Student: The site features a phenylalanine on a helix of the target, Gb from Venturia, with glutamines and tyrosines nearby. The binder is a nanobody, numbered sequentially rather than by an antibody scheme.

Target: MSIQEKYDDAYKNAKNLKGGDQQDQLDFYGWAKVASGADFAEAKRPGGFDFQGKYKYGAWEKVVMAGLSKERAQEEYVKRFEELKNKHGLKA

Starting design: QVQLVESGGGLVQAGGSLRLSCAASGSISSKATRGWYRQAPGKQRELVAAIASSGKTEYADSVKGRFTLSRDNAKNTVYLQMNSLKPEDTAVYYCNVVYYNTYWGQGTQVTVSS

Structure prediction before any mutation:
Amino acid sequence: MSIQEKYDDAYKNAKNLKGGDQQDQLDFYGWAKVASGADFAEAKRPGGFDFQGKYKYGAWEKVVMAGLSKERAQEEYVKRFEELKNKHGLKA
Amino acid sequence: QVQLVESGGGLVQAGGSLRLSCAASGSISSKATRGWYRQAPGKQRELVAAIASSGKTEYADSVKGRFTLSRDNAKNTVYLQMNSLKPEDTAVYYCNVVYYNTYWGQGTQVTVSS
């Protein structure tokens, strides 16, 4: 399978992972924003008490500042997905 | 999945005190923000207090100096000490946990009589 095909499968099935923590979910979020081609320059800054938005914005920013390409972000997403799948399994 | 249970609400005379507790069960990130919000009938839910993982606190201007948010990580519980209560503090108080997801408790009623 191509990396795009592996990424599409992982993205579709991430909600079916039996394990992983909220840090894993934030990491997935940040990688997915770059993997989908979203433009961080157009990202909406979260409001002062929008704590959830601040965490999501930060996760996306981290991937952008690390300089990851679309393909590299897809690879990181798939790698973490496979690690969590191997550790915890998928739901039926 | 995270479940939150508020307790400690009730009826109290103006000038009195209450201590709210919010016990969390399930997986909570050590980096999550814990907060208290309140909602009076017909009004929008508003922030009362929040504590970041660093211990840094935020308070609504209307409660500064009267309310104190504290945390017991061993019990996975946050507390809201409410002093010098006013009738205007009457509301349902909700706690939350925020990281990637936001989880809310069911709320506890606080009623402050004159």
């Amino acid at each position: 399978m191509s990396i795009q095909e592996k990424y599409d499968d992982a993205y579709k099935n991430a909600k079916n992972l039996k394990g992983g923590d909220q840090q894993d979910q934030l990491d997935f979020y940040g990688w997915a924003k770059v993997a989908s081609g979203a433009d961080f320059a157009e990202a909406k800054r979260p409001g002062g008490f929008d704590f959830q938005g601040k965490y999501k914005y930060g996760a996306w920013e981290k991937v952008v500042m690390a300089g990851l390409s679309k393909e590299r972000a897809q690879e990181e997403y798939v790698k973490r997905f496979e690690e969590l799948k191997n550790k915890h399994g998928l739901k039926a | 999945q995270v479940q939150l249970v508020e307790s400690g609400g009730g009826l109290v005379q103006a000038g009195g005190s209450l201590r709210l507790s919010c016990a969390a069960s399930g997986s909570i990130s050590s980096k999550a923000t814990r907060g208290w919000y309140r909602q009076a009938p017909g009004k929008q839910r508003e922030l009362v207090a929040a504590i970041a993982s660093s211990g840094k606190t935020e308070y609504a201007d209307s409660v500064k100096g009267r309310f104190t948010l504290s945390r017991d990580n061993a019990k996975n519980t946050v507390y809201l000490q409410m002093n010098s209560l006013k009738p205007e503090d009457t509301a349902v108080y909700y706690c939350n946990v925020v990281y990637y997801n936001t989880y809310w408790g069911q709320g506890t009623q606080v009623t402050v009589s004159s």

Tutor: That residue is the target's Phe51. All structures and binding effects here are computed, not measured. Each design is compared with the parent, the best one so far.

Student: The binder's Ala50, in CDR2, rests against Phe51. Is A50F likely to harm binding?

Tutor: Yes, the predicted loss is large, and no reliable complex emerges. There is probably too little room beside Phe51 for another ring.

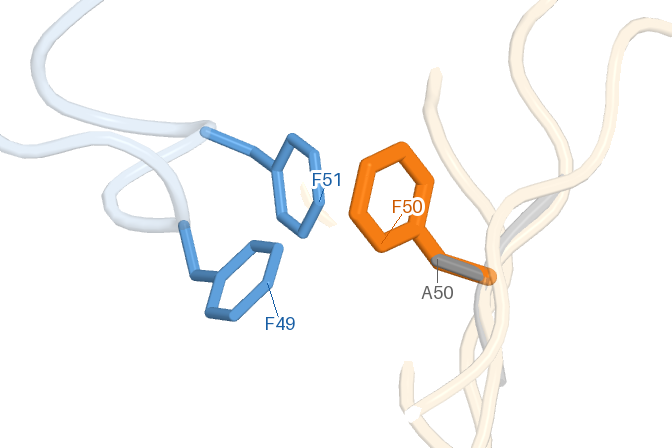
A50F overlaid on the parent's pose near target Phe49 and Phe51, with the old side chain gray, the new one orange and the target blue. Here and below, any dashes link polar atoms that lie close in one sampled model; the description keeps to bonds found in a majority of the models.

Student: In CDR1, Lys31 hydrogen-bonds to the target's Gln23 and, through its backbone, to Tyr55. Thr33 touches Phe51 and hydrogen-bonds to Tyr55. Is K31N+T33L a stronger binder?

Tutor: No, it is predicted to be much weaker, with no dependable pose. Leucine lacks threonine's hydroxyl and asparagine lacks lysine's reach, so either could be responsible.

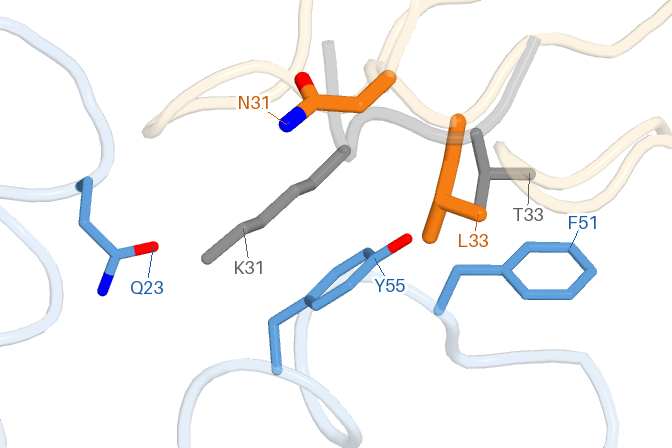
K31N+T33L overlaid on the parent's pose, with target Gln23, Phe51 and Tyr55.

Student: In CDR3, Tyr100 lies against the target's Gln22, Gln25, Leu26, Tyr29 and Lys56. Its backbone bonds to Gln22 and Gln52, and Asn101's to Gln22. Imagine Y100W+N101L: how does affinity compare?

Tutor: Predicted affinity is higher, and this becomes the parent. Trp100 keeps the same partners, while Leu101 retains the backbone bond and adds packing against Gln22. More buried nonpolar surface may help, though the two mutations can't be separated here.

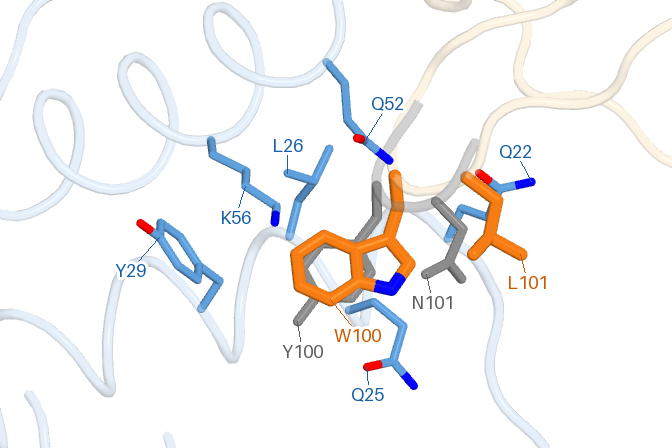
Y100W+N101L with target Gln22, Gln25, Leu26, Tyr29, Gln52 and Lys56.

Student: Take Lys31 alone, with its bonds to Gln23 and Tyr55. Does K31I bind less or more avidly?

Tutor: Far less avidly, by prediction. Ile31 keeps only the backbone bond to Tyr55. The binder's framework Leu47 gains contact with Phe51, but Trp100 loses its backbone bond to Gln22. A branched, nonpolar residue at this polar spot may shift how the binder sits.

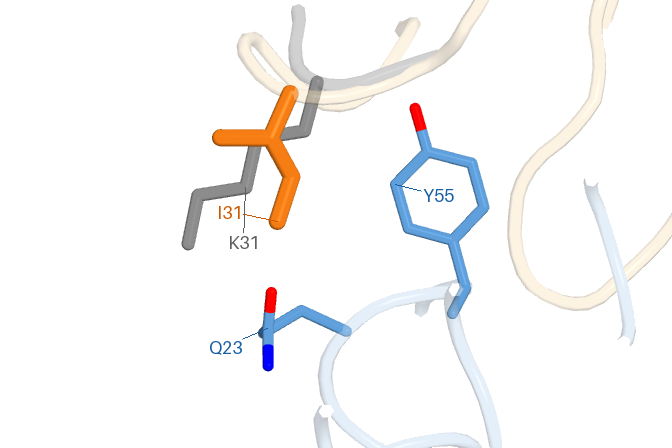
K31I with target Gln23 and Tyr55.

Student: Ser53, in CDR2, has no consistent contact with the target. Evaluate S53G: better, worse or equivalent?

Tutor: Better in the model, so it is carried forward. Gly53 makes no steady contact either. Leu47 reaches Phe51, and Lys31 loses its bond to Gln23, so that bond alone hardly explains the K31I result. Glycine may let the loop settle differently, but the contacts leave the cause open.

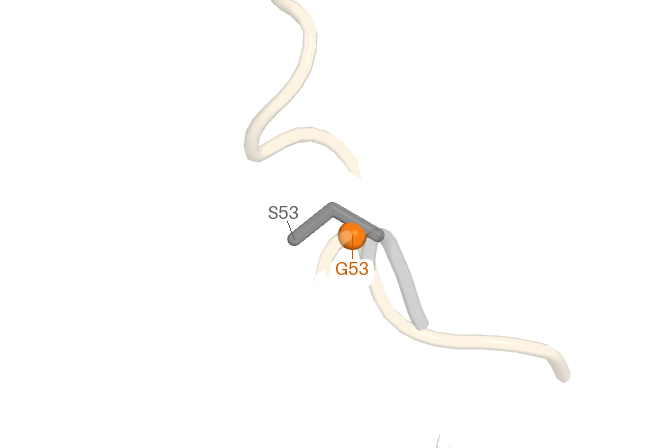
S53G, with no target residue near enough to draw.

Student: In CDR3, Val98 sits against Phe51 and Gln52, and Trp100 spans the patch around Leu26 and Tyr29. Is V98L+W100N likely to be harmful?

Tutor: Yes, severely, in the prediction, and the pose becomes uncertain. Asparagine gives up a broad aromatic surface and leucine may crowd Phe51; either might be enough.

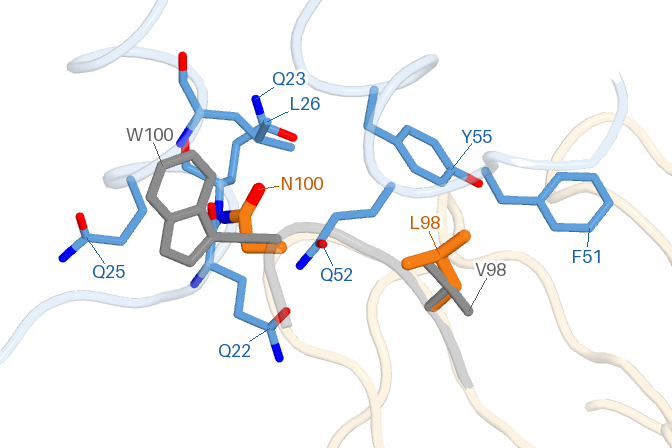
V98L+W100N overlaid on the parent's pose, with target residues including Gln22, Leu26, Phe51 and Gln52.

Student: The binder's Ala52, in CDR2, has no steady contact, and Thr102, in CDR3, only grazes the target's Gln52. Is A52L+T102I stronger?

Tutor: Yes, it is predicted to be stronger, and it becomes the parent. Ile102 packs against Gln52, Leu52 brushes Phe51, and Val98 now also reaches Tyr55. Both larger side chains plausibly fill space at the rim, although neither can take sole credit.

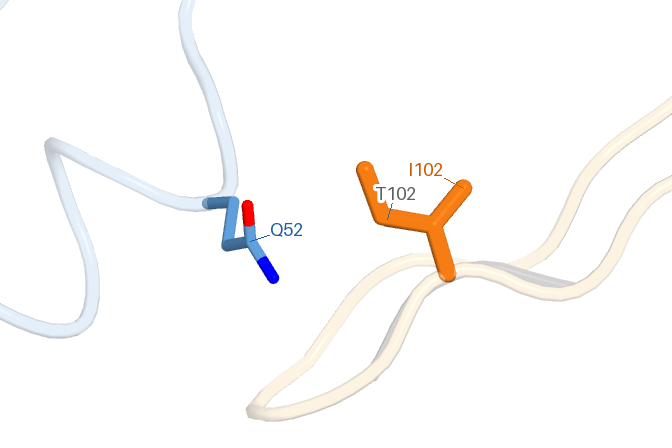
T102I with target Gln52.

Student: Tyr103, in CDR3, makes only glancing contact with Gln22. How would affinity compare with Y103N?

Tutor: It comes out higher in the model, and the mutation is kept. Asn103 touches Gln22 just as lightly, so the contacts don't account for the gain.

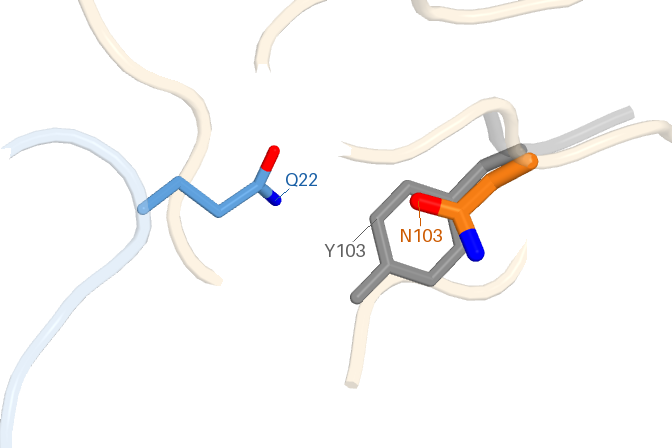
Y103N with target Gln22.

Student: Back to Ala50, against Phe51. Does A50M bind less or more avidly?

Tutor: Much less avidly, by prediction, with no trustworthy pose. Methionine is flexible yet fares like phenylalanine, which suggests that size itself is the obstacle.

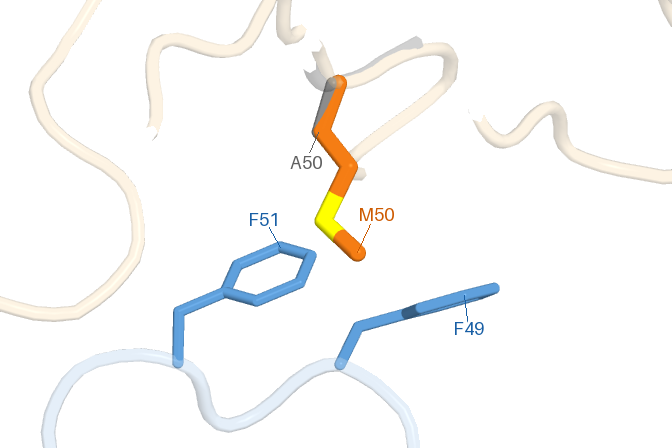
A50M overlaid on the parent's pose, with target Phe49 and Phe51.

Student: In this parent Leu52 packs against Phe51, and Trp100 still covers its broad patch. Is L52F+W100I better, worse or equivalent?

Tutor: Far worse, as computed. Phe52 still meets Phe51. Ile100 keeps Gln22, Gln25, Leu26 and the backbone bond to Gln52, but loses Tyr29, Lys56 and the backbone bond to Gln22. That suggests the patch needs a ring's reach, though Phe52 may also contribute.

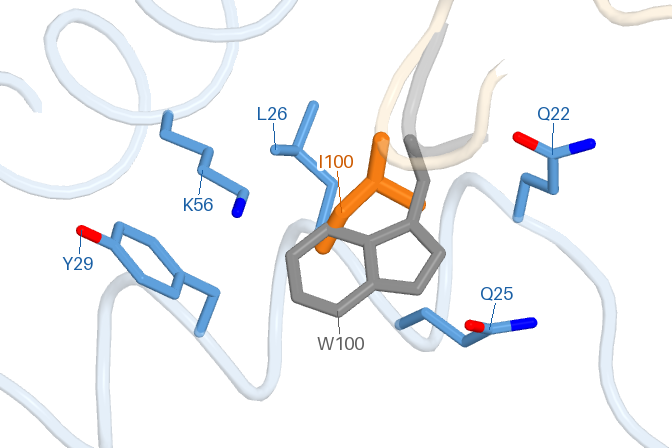
W100I with target Gln22, Gln25, Leu26, Tyr29 and Lys56.

Student: Tyr99, in CDR3, nestles among the target's Gln22, Gln23, Leu26 and Tyr55, and hydrogen-bonds to Gln23. Is Y99R likely to be harmful?

Tutor: Yes, a large loss is predicted, and the model finds no convincing pose. Burying a charge beside Leu26 and Tyr55 is probably costly.

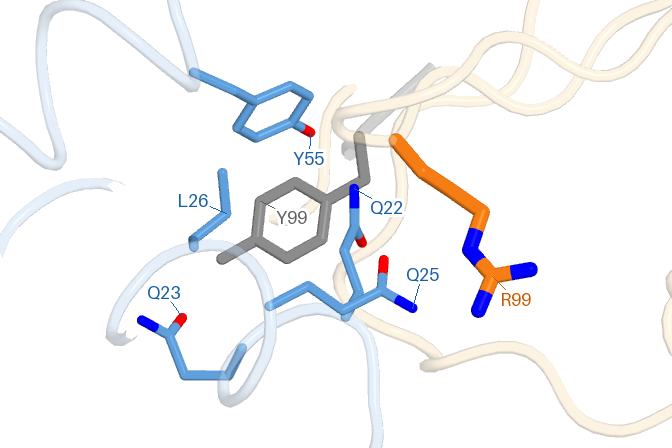
Y99R with target Gln22, Gln23, Gln25, Leu26 and Tyr55.

Student: Ala32, in CDR1, just brushes Tyr55, and Ile102 packs against Gln52. Is A32L+I102D stronger?

Tutor: No, it is expected to be far weaker, and its placement is unreliable. Leucine could crowd CDR1, or aspartate could put a charge where nonpolar packing serves better.

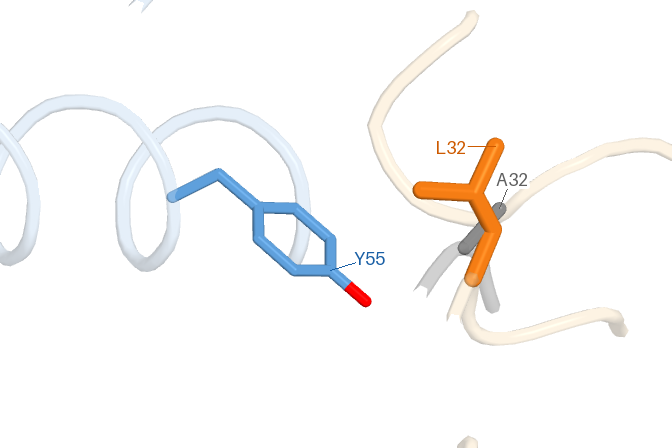
A32L+I102D overlaid on the parent's pose, with target Tyr55.

Student: Thr33 now bonds to Tyr55 through both side chain and backbone, and it flanks Phe51 along with Ala50. Imagine T33L+A50P: how does affinity compare?

Tutor: Predicted affinity is much lower, with no credible complex. Leucine removes the hydroxyl, and proline may distort the binder's strand. Both designs containing T33L fare badly, but each carries another mutation.

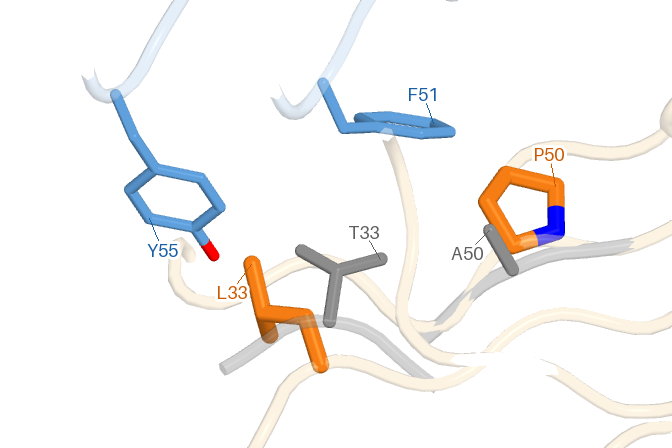
T33L+A50P overlaid on the parent's pose, with target Phe51 and Tyr55.

Student: Trp100 covers its patch, and Leu101 both packs and backbone-bonds with Gln22. Does W100Y+L101N, restoring the starting residues, bind less or more avidly?

Tutor: Less avidly, in the prediction. Tyr100 keeps the same partners, and Asn101 keeps its Gln22 contacts and even adds a hydrogen bond to Gln25. An exposed bond competes with water, so it may not repay the lost nonpolar surface.

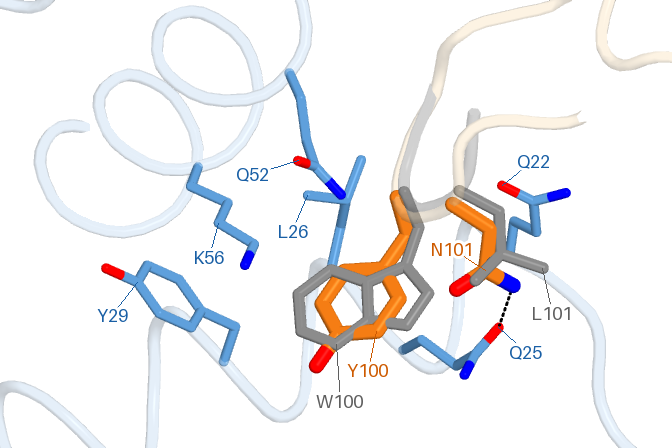
W100Y+L101N with target Gln22, Gln25, Leu26, Tyr29, Gln52 and Lys56.

Student: Return to Tyr99, among Gln22, Gln23, Leu26 and Tyr55. Evaluate Y99W: better, worse or equivalent?

Tutor: Much worse, as modelled. Trp99 still touches Gln22, Leu26 and Tyr55, but loses both packing and hydrogen bonding with Gln23. The double ring is probably too wide to sit as tyrosine does.

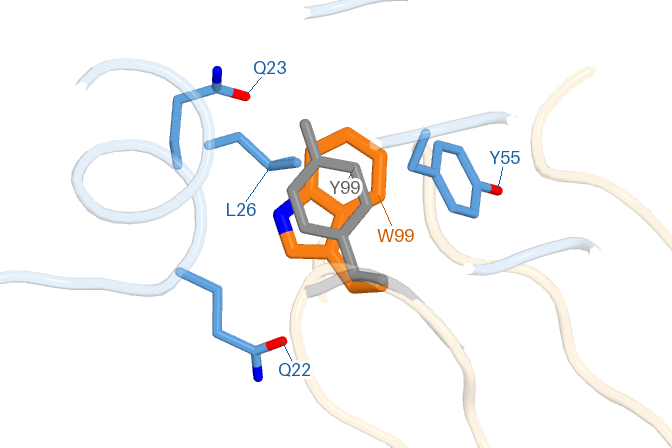
Y99W with target Gln22, Gln23, Leu26 and Tyr55.

Student: Ile102 lies against Gln52. Is I102L likely to be harmful?

Tutor: Yes, the predicted harm is large, and no pose is well supported. Nonpolar character alone seems insufficient. Isoleucine and the original threonine both branch at the beta carbon, which may help hold CDR3 in shape.

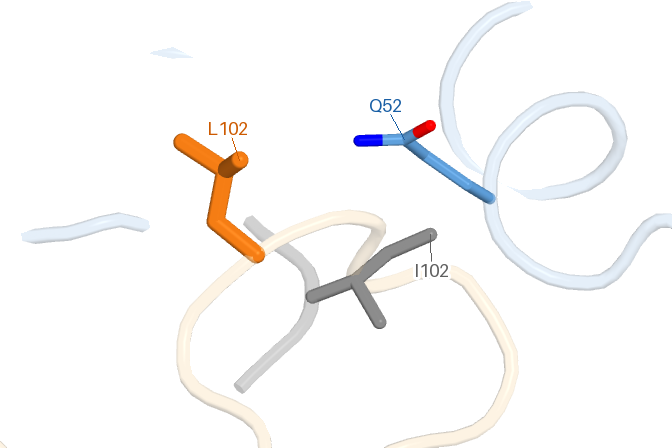
I102L overlaid on the parent's pose, with target Gln52.

Student: The binder's Leu52 packs against Phe51. Is L52I stronger?

Tutor: No, it is predicted to be equivalent, so Leu52 stays. Ile52 also packs against Phe51, suggesting that this position is less particular about branching.

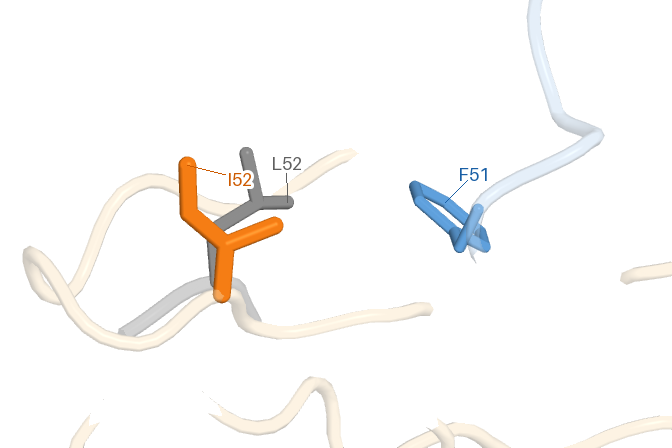
L52I with target Phe51.

Student: Tyr99 has its snug packing and its bond to Gln23. How would affinity compare with Y99M?

Tutor: Predicted affinity is roughly unchanged, and the parent stays. Met99 packs against the same residues without the hydrogen bond, while Lys31 regains its own bond to Gln23. An uncharged side chain that fits seems to matter more than the ring or hydroxyl.

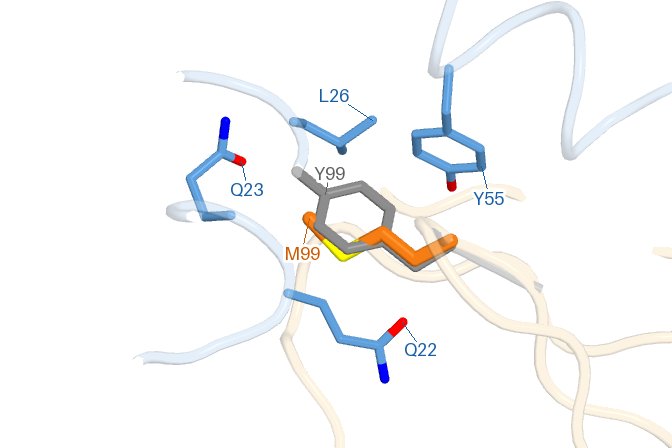
Y99M with target Gln22, Gln23, Leu26 and Tyr55.

Student: Tyr99 bonds to Gln23, and Trp100 packs from Gln22 across to Tyr29 and Lys56. Does Y99F+W100Y bind less or more avidly?

Tutor: About equally, by prediction, so the parent is retained. Phe99 keeps the packing but not the bond, and Lys31 again bonds to Gln23. Tyr100 keeps its backbone bonds and loses only the packing on Gln22. This hints that Leu101 matters in the earlier paired changes, though no design isolates it.

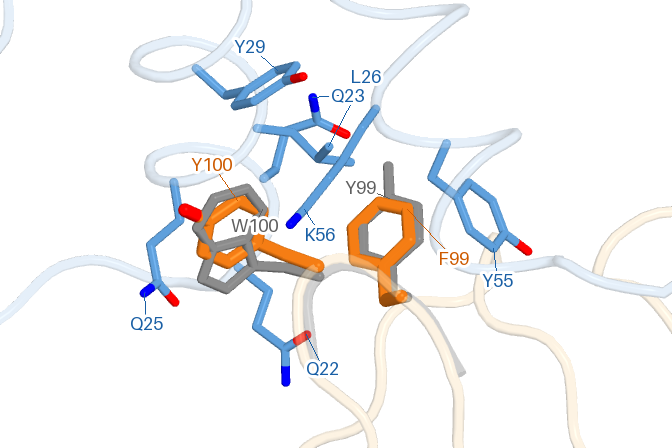
Y99F+W100Y with target residues including Gln22, Gln23, Leu26, Tyr29 and Tyr55.

Student: Which design is best overall?

Tutor: The one carrying A52L+S53G+Y100W+N101L+T102I+Y103N. It is predicted to bind far better than the start, with a confidently modelled interface.

Final design: QVQLVESGGGLVQAGGSLRLSCAASGSISSKATRGWYRQAPGKQRELVAAILGSGKTEYADSVKGRFTLSRDNAKNTVYLQMNSLKPEDTAVYYCNVVYWLINWGQGTQVTVSS

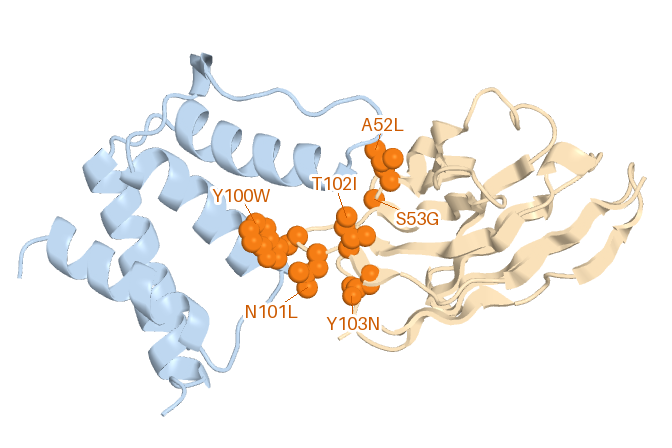
The final complex, with the target pale blue, the binder pale orange and side chains that differ from the start as orange spheres.

Student: What does this target want from a binder?

Tutor: The predictions favor a close fit around its Phe51, supplied by the binder's Thr33, Leu47, Val98, a small Ala50, and leucine or isoleucine at 52. Leu47 also covers the target's Phe49, while Lys31 and Thr33 hydrogen-bond to Tyr55.

In CDR3, they favor tyrosine, phenylalanine or methionine at 99, and tryptophan or tyrosine at 100, reaching the target's Tyr29 and Lys56 with backbone bonds to Gln22 and Gln52. Leu101 and a beta-branched Ile102 pack against those same glutamines. Gly53 and Asn103 are favored for reasons the contacts leave unclear.

They argue against bulk at 50, arginine or tryptophan at 99, isoleucine at 31 and leucine at 102. On evidence from paired mutations only, they also disfavor leucine at 33 and smaller, nonaromatic residues at 100.